Mutating a nanobody against 2-oxoglutarate ferredoxin oxidoreductase subunit delta

Target, bacterial 2-oxoglutarate ferredoxin oxidoreductase subunit delta: MPKAVVLEKYCKSCRLCVDICPQKIMDISTRSNEKGYFVAACIDQEKCTGCTLCATVCPDVAIEVYK

Starting nanobody and first reference, numbered sequentially along the chain: QVQLVESGGGLVQPGGSLRLSCAASGFTFEPLVMAWFRQAPGKEREGVSWLEIRNGITTYVDSVKDRFTISRHNANNTVYLQMNMLKPEDTAIYYCAAVAYSEYYYYSRAYFYWGQGTQVTVSS

Co-folded model of the target and the binder:
């Protein structure tokens, strides 16, 4: 089952993954990392198709996509 | 300095075809993704098709799958959207979009860039 996982320590809240997702299932969560950034997360894993667009656009290489 | 210029929109009968073009210029770094979005009257703008530039992988929303094809001219980051079997529901302003790193070298940040849009109307 596909899923997108954000590696919290690398995320800098840029929102590119939110804006690119075809399923509109990425959002900025209320959790912050040690550097003070609110981290992105997948909010509905059941809708993830594993397309990898979020990982491709992340400038901080913070997203891993599993199929 | 970055410019995305769409062309090829117009009026077409149901079942017809159109090919949209997006001419991209002014990028310092090759885009990561080029995409088509659309906005119908009274609706939110939605993604339609995405092309990952380096690996060639394409993605489509279900409503256009098997009818629309995104493609690229290798030389100039010109991106096309071939739209076949058009329906009245496809009526919208179609926007070219790109995600690319900015010119701010010491901050490795990528941005969404948008074109001005081209109108596609599917009507009998």
């Amino acid at each position: 089952m596909p899923k997108a996982v954000v590696l919290e320590k690398y995320c800098k809240s840029c929102r590119l993954c939110v804006d690119i997702c075809p399923q509109k299932i990425m959002d900025i969560s209320t959790r912050s990392n040690e550097k003070g950034y609110f981290v992105a997360a997948c909010i509905d894993q059941e809708k993830c198709t594993g397309c990898t667009l979020c990982a491709t656009v992340c400038p901080d290489v913070a997203i891993e996509v599993y199929k | 300095q970055v410019q995305l210029v769409e062309s090829g929109g117009g009026l077409v009968q149901p079942g017809g075809s159109l090919r949209l073009s997006c001419a991209a210029s002014g990028f310092t770094f090759e885009p990561l993704v080029m995409a088509w979005f659309r906005q119908a009257p009274g609706k939110e703008r939605e993604g339609v098709s995405w092309l990952e530039i380096r690996n060639g992988i394409t993605t489509y929303v279900d409503s256009v799958k098997d009818r629309f094809t995104i493609s690229r001219h290798n030389a100039n980051n010109t991106v096309y959207l071939q739209m076949n079997m058009l329906k009245p529901e496809d009526t919208a302003i179609y926007y070219c979009a790109a995600v690319a790193y900015s010119e701010y070298y010491y901050y490795s940040r990528a941005y969404f860039y948008w074109g001005q849009g081209t109108q596609v109307t599917v009507s009998s």

All structures and outcomes described here were computed, and none was measured in the laboratory.

1. Mutating phenylalanine 112 to tyrosine, in the nanobody's CDR3 loop, made the modelled interaction far weaker. Phe112 had rested against Leu16, Asp19 and Ile20 on a target helix, whereas the variant could not be placed on the target with confidence. Tyrosine adds only a hydroxyl, which may have been too polar or too crowded beside the two aliphatic side chains. The reference was unchanged.

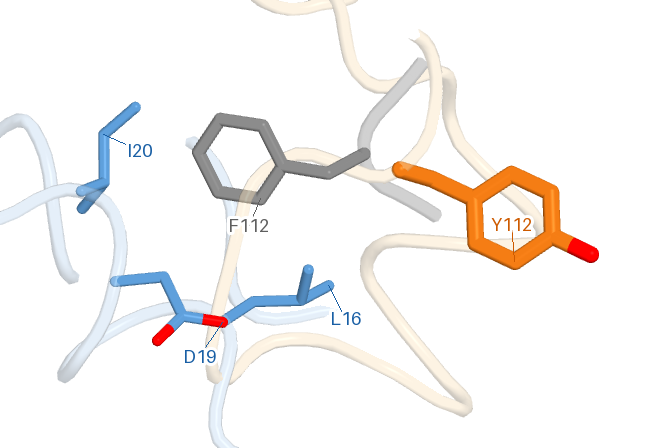
Phenylalanine 112 to tyrosine, overlaid on the reference pose, with the old side chain in gray, the new one in orange and target Leu16, Asp19 and Ile20 in blue. These views use one predicted model apiece and draw its polar contacts as dashes; the text counts only contacts that most of the models share.

2. Glutamate 52 to leucine in CDR2 was combined with serine 108 to aspartate and phenylalanine 112 to histidine in CDR3. The modelled interaction became much weaker, and none was kept. Glu52 had hydrogen-bonded to target Thr52 and Thr56 and lain against Leu53 and Thr56, while Ser108 had only grazed target Pro59. Leucine cannot form those bonds, and histidine brings polarity to the Phe112 site, but the variant had no reliable pose and the causes could not be separated.

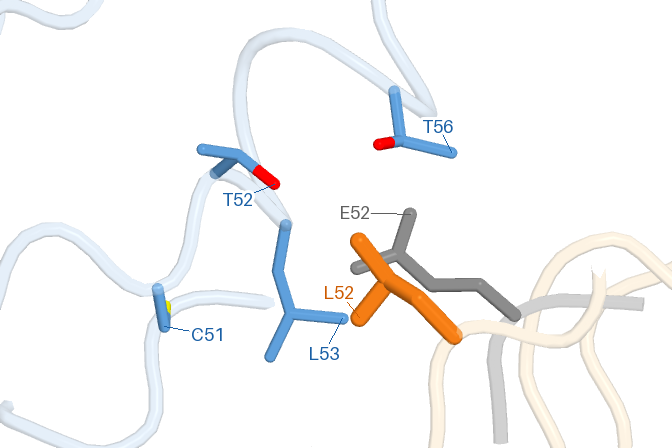
Glutamate 52 to leucine, with target Cys51, Thr52, Leu53 and Thr56.

3. With valine 99 to isoleucine in CDR3, the modelled interaction weakened sharply. Val99 had sat against target Leu16 and Val57, and no dependable arrangement emerged for its replacement. Since isoleucine is also hydrophobic but one carbon larger, the site probably had little room to spare. Valine stayed.

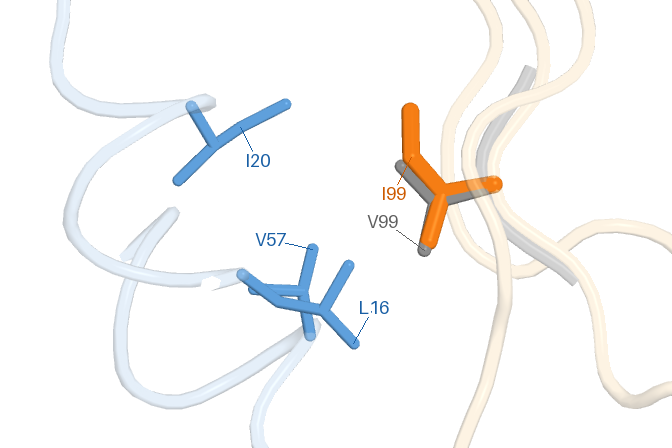
Valine 99 to isoleucine, superimposed on the reference pose beside target Leu16, Ile20 and Val57.

4. Glutamate 52 to asparagine strengthened the modelled interaction, and the variant became the reference. Asn52 kept the hydrogen bonds to target Thr52 and Thr56 but no longer leaned on Leu53. Nearby, nanobody Arg54 came against target Thr56, nanobody Asn55 gained a hydrogen bond to target Thr52, and nanobody Thr59 shifted from target Leu53 to Pro22. A shorter, uncharged side chain may have let CDR2 settle more closely around the threonines.

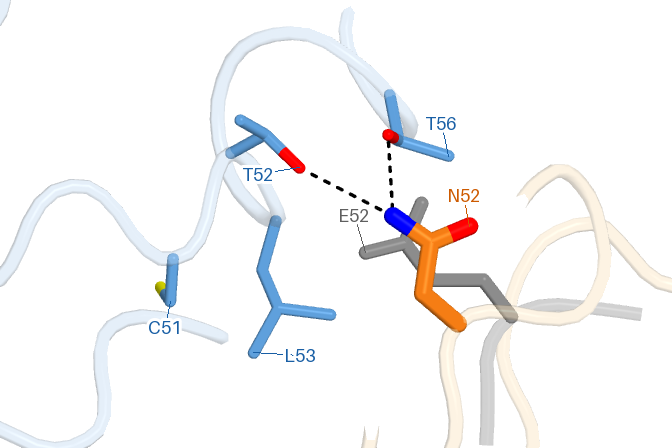
Glutamate 52 to asparagine, among target Cys51, Thr52, Leu53 and Thr56.

5. Tried alone, serine 108 to aspartate left the modelled interaction essentially unchanged and was not adopted. Both side chains merely brushed target Pro59, so the added charge presumably remained in solvent at the rim of the interface.

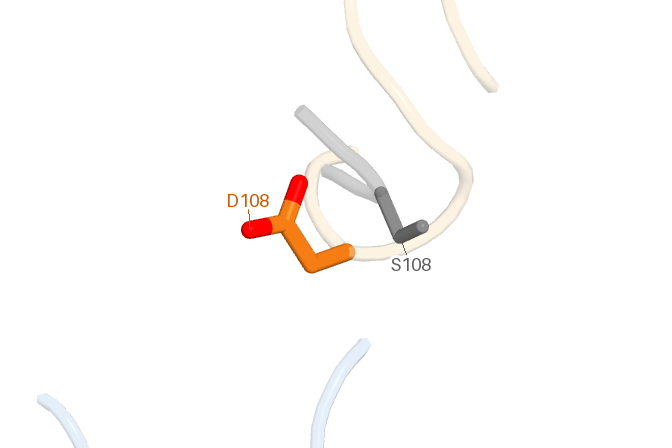
Serine 108 to aspartate, with no target residue near enough to be drawn.

6. Three CDR2 mutations came together: tryptophan 50 to phenylalanine, asparagine 52 to tyrosine and arginine 54 to tyrosine. The result was a far weaker modelled interaction with no trustworthy pose, and the reference stood. Trp50 had hydrogen-bonded to the backbone of target Ile20 while covering Ile20, Pro22 and Leu53, and both Asn52 and Arg54 had hydrogen-bonded to target Thr56. Phenylalanine lacks the indole NH and tyrosine is much bulkier than asparagine, though no single mutation could be blamed.

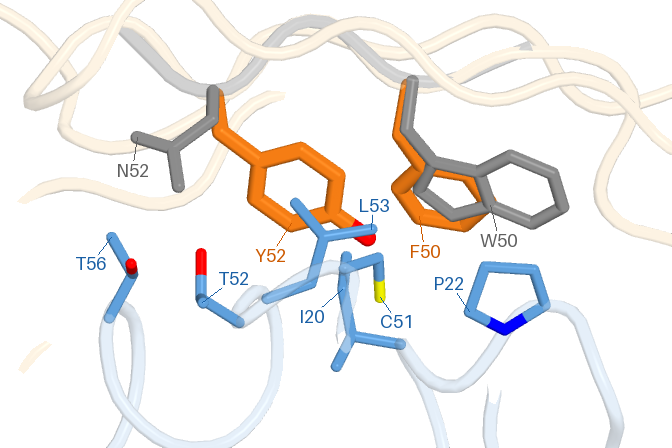
Asparagine 52 to tyrosine and tryptophan 50 to phenylalanine, overlaid on the reference pose with target Ile20, Pro22, Cys51, Thr52, Leu53 and Thr56.

7. After threonine 59 to valine in CDR2, the modelled interaction grew stronger, and the mutation was carried forward. Old and new residues both lay against target Pro22. Valine has nearly the shape of threonine, with a methyl in place of the hydroxyl, so the gain probably came from a better chemical match to the nonpolar proline ring.

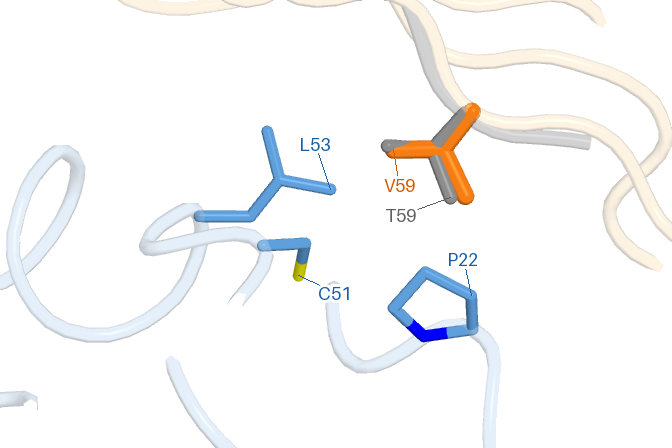
Threonine 59 to valine, next to target Pro22, Cys51 and Leu53.

8. Phenylalanine 112 to histidine, now on its own, greatly weakened the modelled interaction and was discarded. In this reference Phe112 touched target Asp19 and Ile20, but the histidine variant found no convincing position. Together with the tyrosine result, this suggested that the site disfavored polar rings despite the neighboring aspartate.

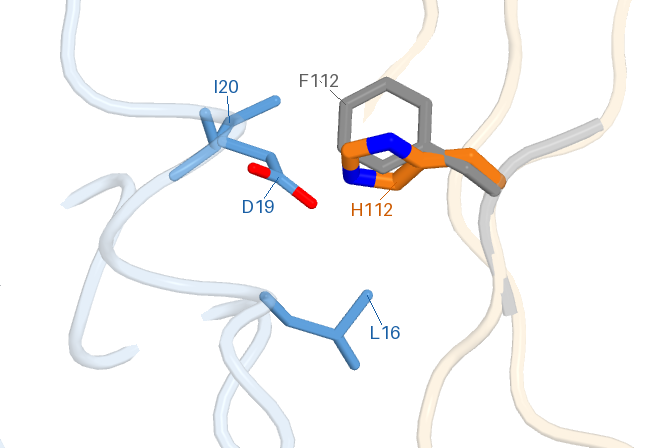
Phenylalanine 112 to histidine, set onto the reference pose with target Leu16, Asp19 and Ile20.

9. Isoleucine 57 to alanine in CDR2 accompanied serine 108 to aspartate and phenylalanine 112 to methionine. The modelled interaction became stronger, and all three entered the reference. Nanobody position 57 made no lasting contact before or after, and Asp108 only skirted target Pro59 and Asp60. Met112 lightly touched target Leu16, Asp19 and Ile20, while new packing appeared between nanobody Val33 and target Thr56 and between nanobody Ala110 and target Pro59. A flexible, nonpolar methionine may have allowed this adjustment, but its contribution was not isolated.

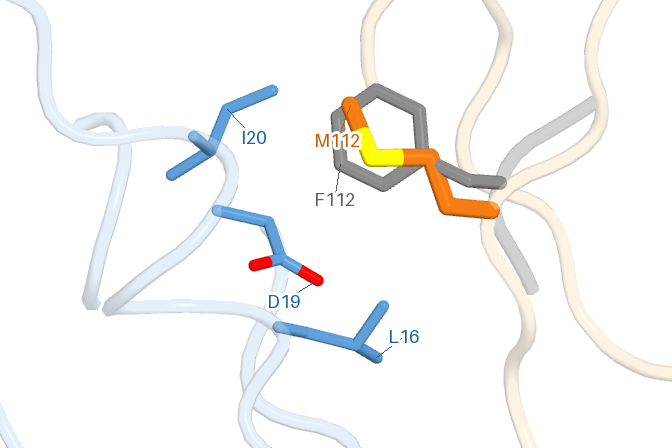
Phenylalanine 112 to methionine, beside target Leu16, Asp19 and Ile20.

10. In CDR1, phenylalanine 29 to tyrosine made no appreciable difference to the modelled interaction. Neither ring was in steady contact with the target, which probably explained why an added hydroxyl mattered so little here. Phe29 was retained.

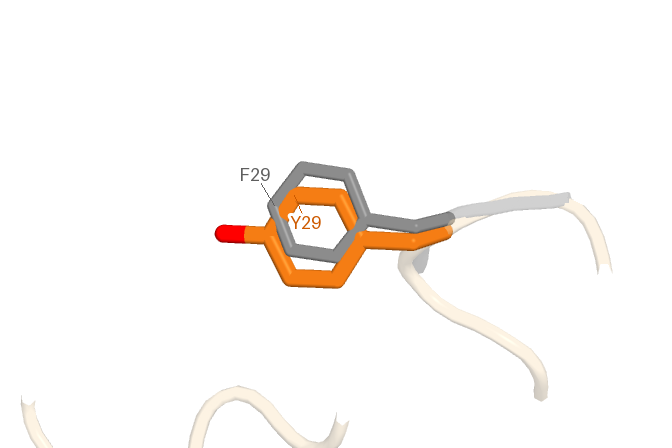
Phenylalanine 29 to tyrosine, with no target residue within drawing range.

11. Isoleucine 53 to leucine in CDR2, with tyrosine 101 to phenylalanine and tyrosine 106 to glutamate in CDR3, gave a stronger modelled interaction and a new reference. Phe101 lay against target Pro59 as the tyrosine had, and nanobody positions 53 and 106 had no persistent contact in either form. Nanobody Asn52 and Arg54 regained packing against target Thr56. The contacts of the mutated residues did not explain the gain, which may have been indirect.

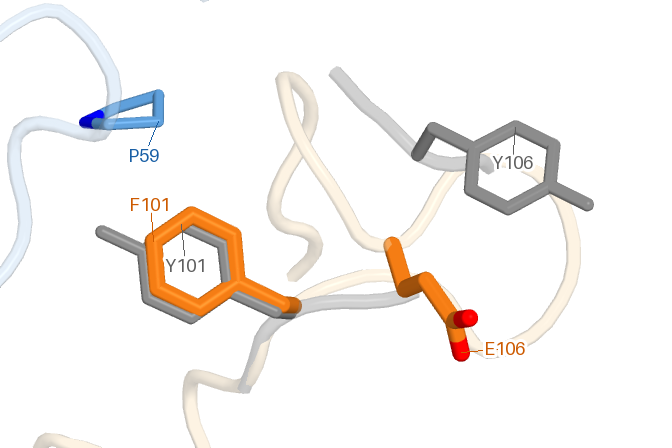
Tyrosine 101 to phenylalanine and tyrosine 106 to glutamate, with target Pro59.

12. When leucine 32 to tyrosine in CDR1 was joined by asparagine 52 to isoleucine and arginine 54 to isoleucine, the modelled interaction weakened, and the set was dropped. Tyr32 kept the contact with target Val57, hydrogen-bonded to its backbone and reached Thr56, and nanobody Val59 picked up target Cys51. However, Ile52 lacked the hydrogen bond to target Thr56, Ile54 lost touch with that residue, and nanobody Val33 came away from target Ile20, Leu53 and Thr56. The new contacts apparently did not make up for those lost.

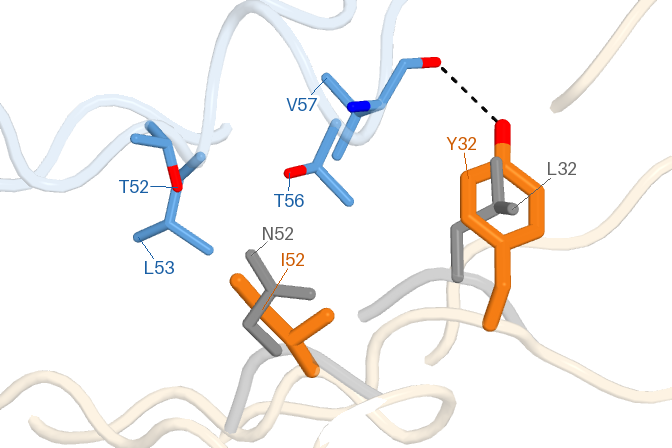
Asparagine 52 to isoleucine and leucine 32 to tyrosine, with target Thr52, Leu53, Thr56 and Val57.

13. Asparagine 52 to threonine left the modelled interaction about as strong as before, so asparagine remained. Asn52 had packed against target Leu53 and Thr56 and hydrogen-bonded to the latter, whereas threonine scarcely reached either. Contacts of nanobody Val33 with target Ile20 and of Arg54 with target Thr56 also lapsed. A small, neutral, polar side chain therefore seemed to matter more here than any particular hydrogen bond.

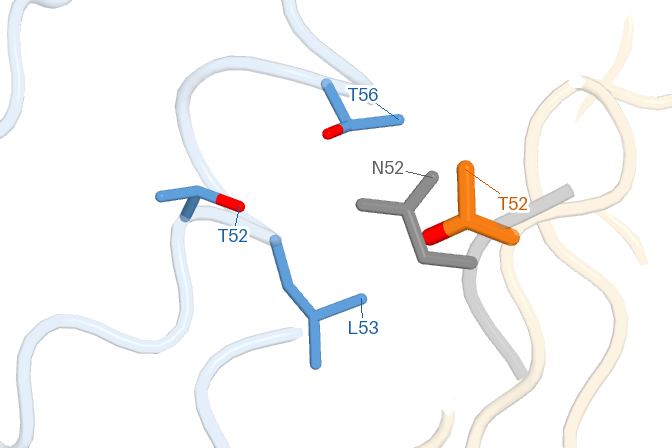
Asparagine 52 to threonine, facing target Thr52, Leu53 and Thr56.

14. This trial combined asparagine 52 to tyrosine with two CDR3 mutations, arginine 109 to tryptophan and alanine 110 to methionine. The modelled interaction was far weaker, and the reference was kept. Tyr52 hydrogen-bonded to target Thr52 and to the backbone of Cys51 and Leu53, and Met110 reached target Val57 as well as Pro59. Trp109 lost the arginine's faint contact with target Pro59. Meanwhile nanobody Leu32 left target Val57, and Val33 left target Ile20 and Thr56, suggesting that the larger side chains made their contacts at the expense of CDR1.

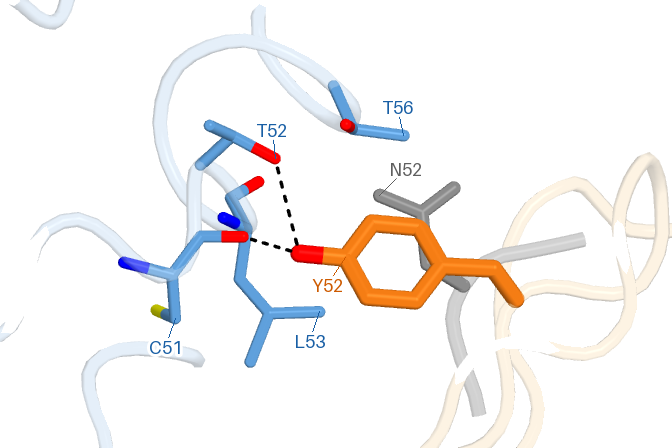
Asparagine 52 to tyrosine, with target Cys51, Thr52, Leu53 and Thr56.

15. Tryptophan 50 to leucine weakened the modelled interaction severely and was rejected. No reliable pose remained. Leucine is hydrophobic, but it cannot donate the hydrogen bond to the backbone of target Ile20 and offers less surface to Ile20, Pro22 and Leu53. Either property of the indole, or both, may have been needed.

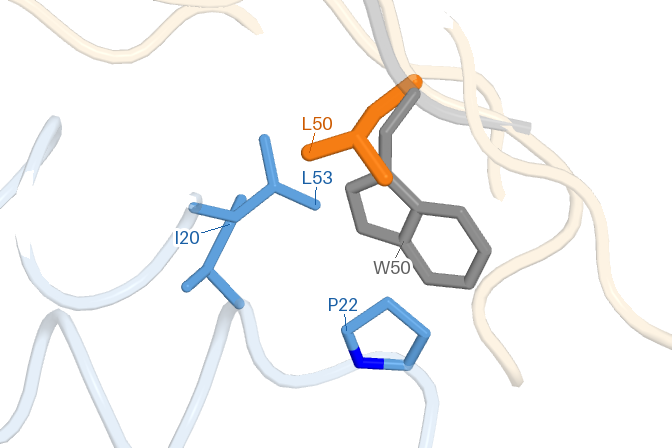
Tryptophan 50 to leucine, superimposed on the reference pose near target Ile20, Pro22 and Leu53.

16. Reverting phenylalanine 101 to tyrosine had little effect on the modelled interaction, and Phe101 stayed. Either ring rested on target Pro59, although with tyrosine nanobody Leu32 lost its contact with target Val57. Removal of this hydroxyl was thus unlikely to have driven the gain in trial 11.

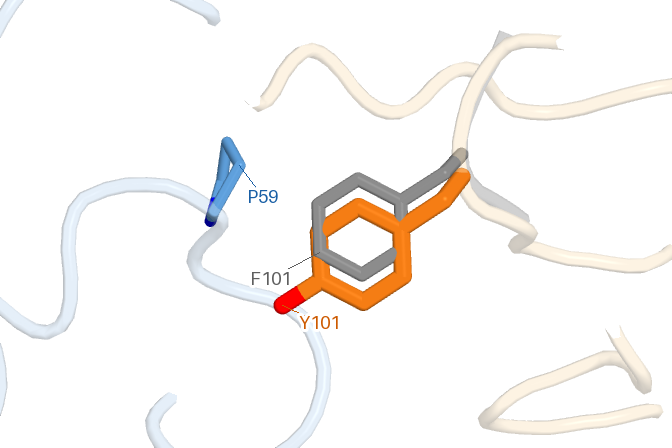
Phenylalanine 101 to tyrosine, beside target Pro59.

17. Valine 99 to glutamate produced a much weaker modelled interaction and was not kept. The variant could not be positioned with any certainty. A longer, charged side chain between target Leu16 and Val57 would probably be both crowded and stripped of water, consistent with the tight nonpolar site inferred in trial 3.

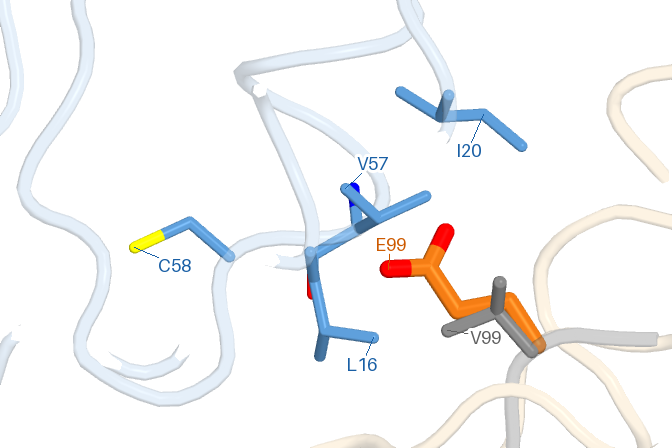
Valine 99 to glutamate, overlaid on the reference pose with target Leu16, Ile20, Val57 and Cys58.

18. Asparagine 52 to histidine was tried with alanine 110 to methionine and, also in CDR3, tyrosine 111 to methionine. Together they made the modelled interaction weaker, and none was retained. His52 hydrogen-bonded to the backbone of target Cys51 and lay against Thr52 and Leu53, giving up Thr56. Met110 extended over target Leu16, Val57 and Pro59, while position 111 still only grazed target Leu16. Nanobody Leu32 and Val33 lost the same contacts as in trial 14, again pointing to bulk at position 52, position 110 or both.

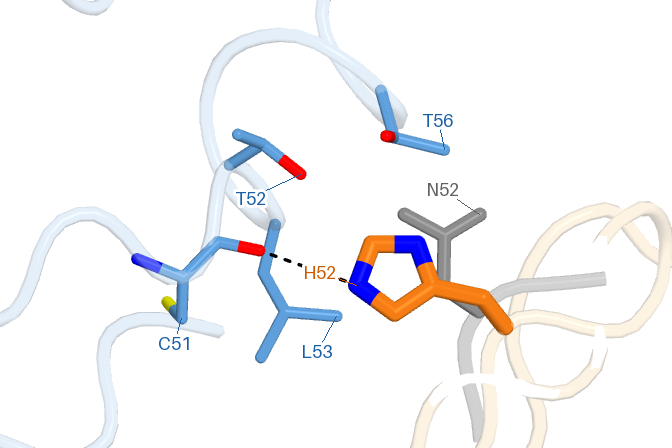
Asparagine 52 to histidine, among target Cys51, Thr52, Leu53 and Thr56.

19. With tyrosine 111 to phenylalanine, the modelled interaction held roughly steady, and the reference was unchanged. Both rings made only glancing contact with target Leu16, so the hydroxyl appeared to contribute little.

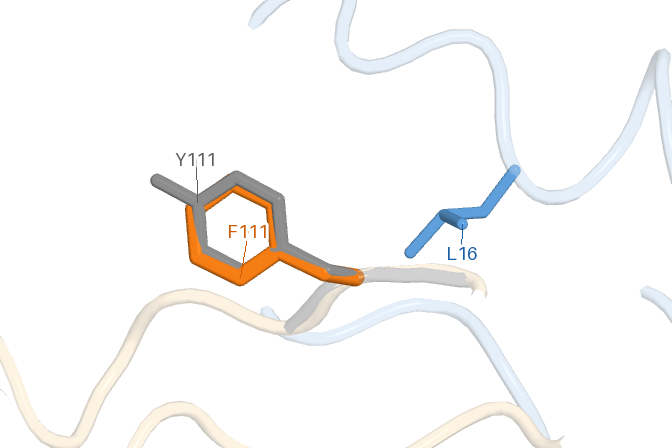
Tyrosine 111 to phenylalanine, near target Leu16.

The best design was the reference established in trial 11, whose modelled interaction was far stronger than that of the starting nanobody and whose interface was predicted with confidence. Its new residues were Asn52, Leu53, Ala57 and Val59 in CDR2, and Phe101, Glu106, Asp108 and Met112 in CDR3.

Final nanobody: QVQLVESGGGLVQPGGSLRLSCAASGFTFEPLVMAWFRQAPGKEREGVSWLNLRNGATVYVDSVKDRFTISRHNANNTVYLQMNMLKPEDTAIYYCAAVAFSEYYEYDRAYMYWGQGTQVTVSS

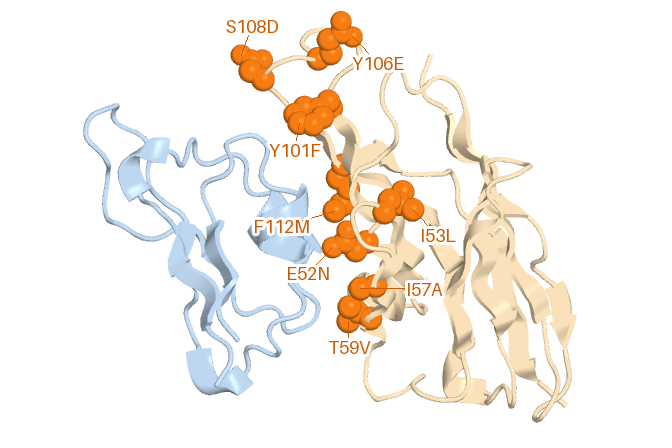
The whole final complex, with the target in pale blue, the nanobody in pale orange and the side chains that differ from the start as orange spheres.

The predictions favored a closely fitted, mostly nonpolar surface over target Leu16, Ile20, Pro22, Leu53 and Val57. On the nanobody, this meant tryptophan at 50, with its broad ring and hydrogen bond to the target backbone, valine at 99 against target Leu16 and Val57, and valine rather than threonine at 59 against target Pro22. Nanobody Leu32 and Val33 completed this surface. Position 52, facing target Thr56 alongside nanobody Arg54, did best with a small, neutral, polar residue such as asparagine or threonine. Position 112 suited nonpolar phenylalanine or methionine, and either phenylalanine or tyrosine at 101 served with Ala110 to cover target Pro59.

The predictions disfavored replacing Trp50, adding size or charge at 99, and putting a polar ring at 112. Every combination with a large or hydrophobic replacement at 52 also fared worse, including those with methionine at 110, although these effects were never isolated. Added contacts brought no predicted benefit when they came with a loss of the close packing around nanobody Val33.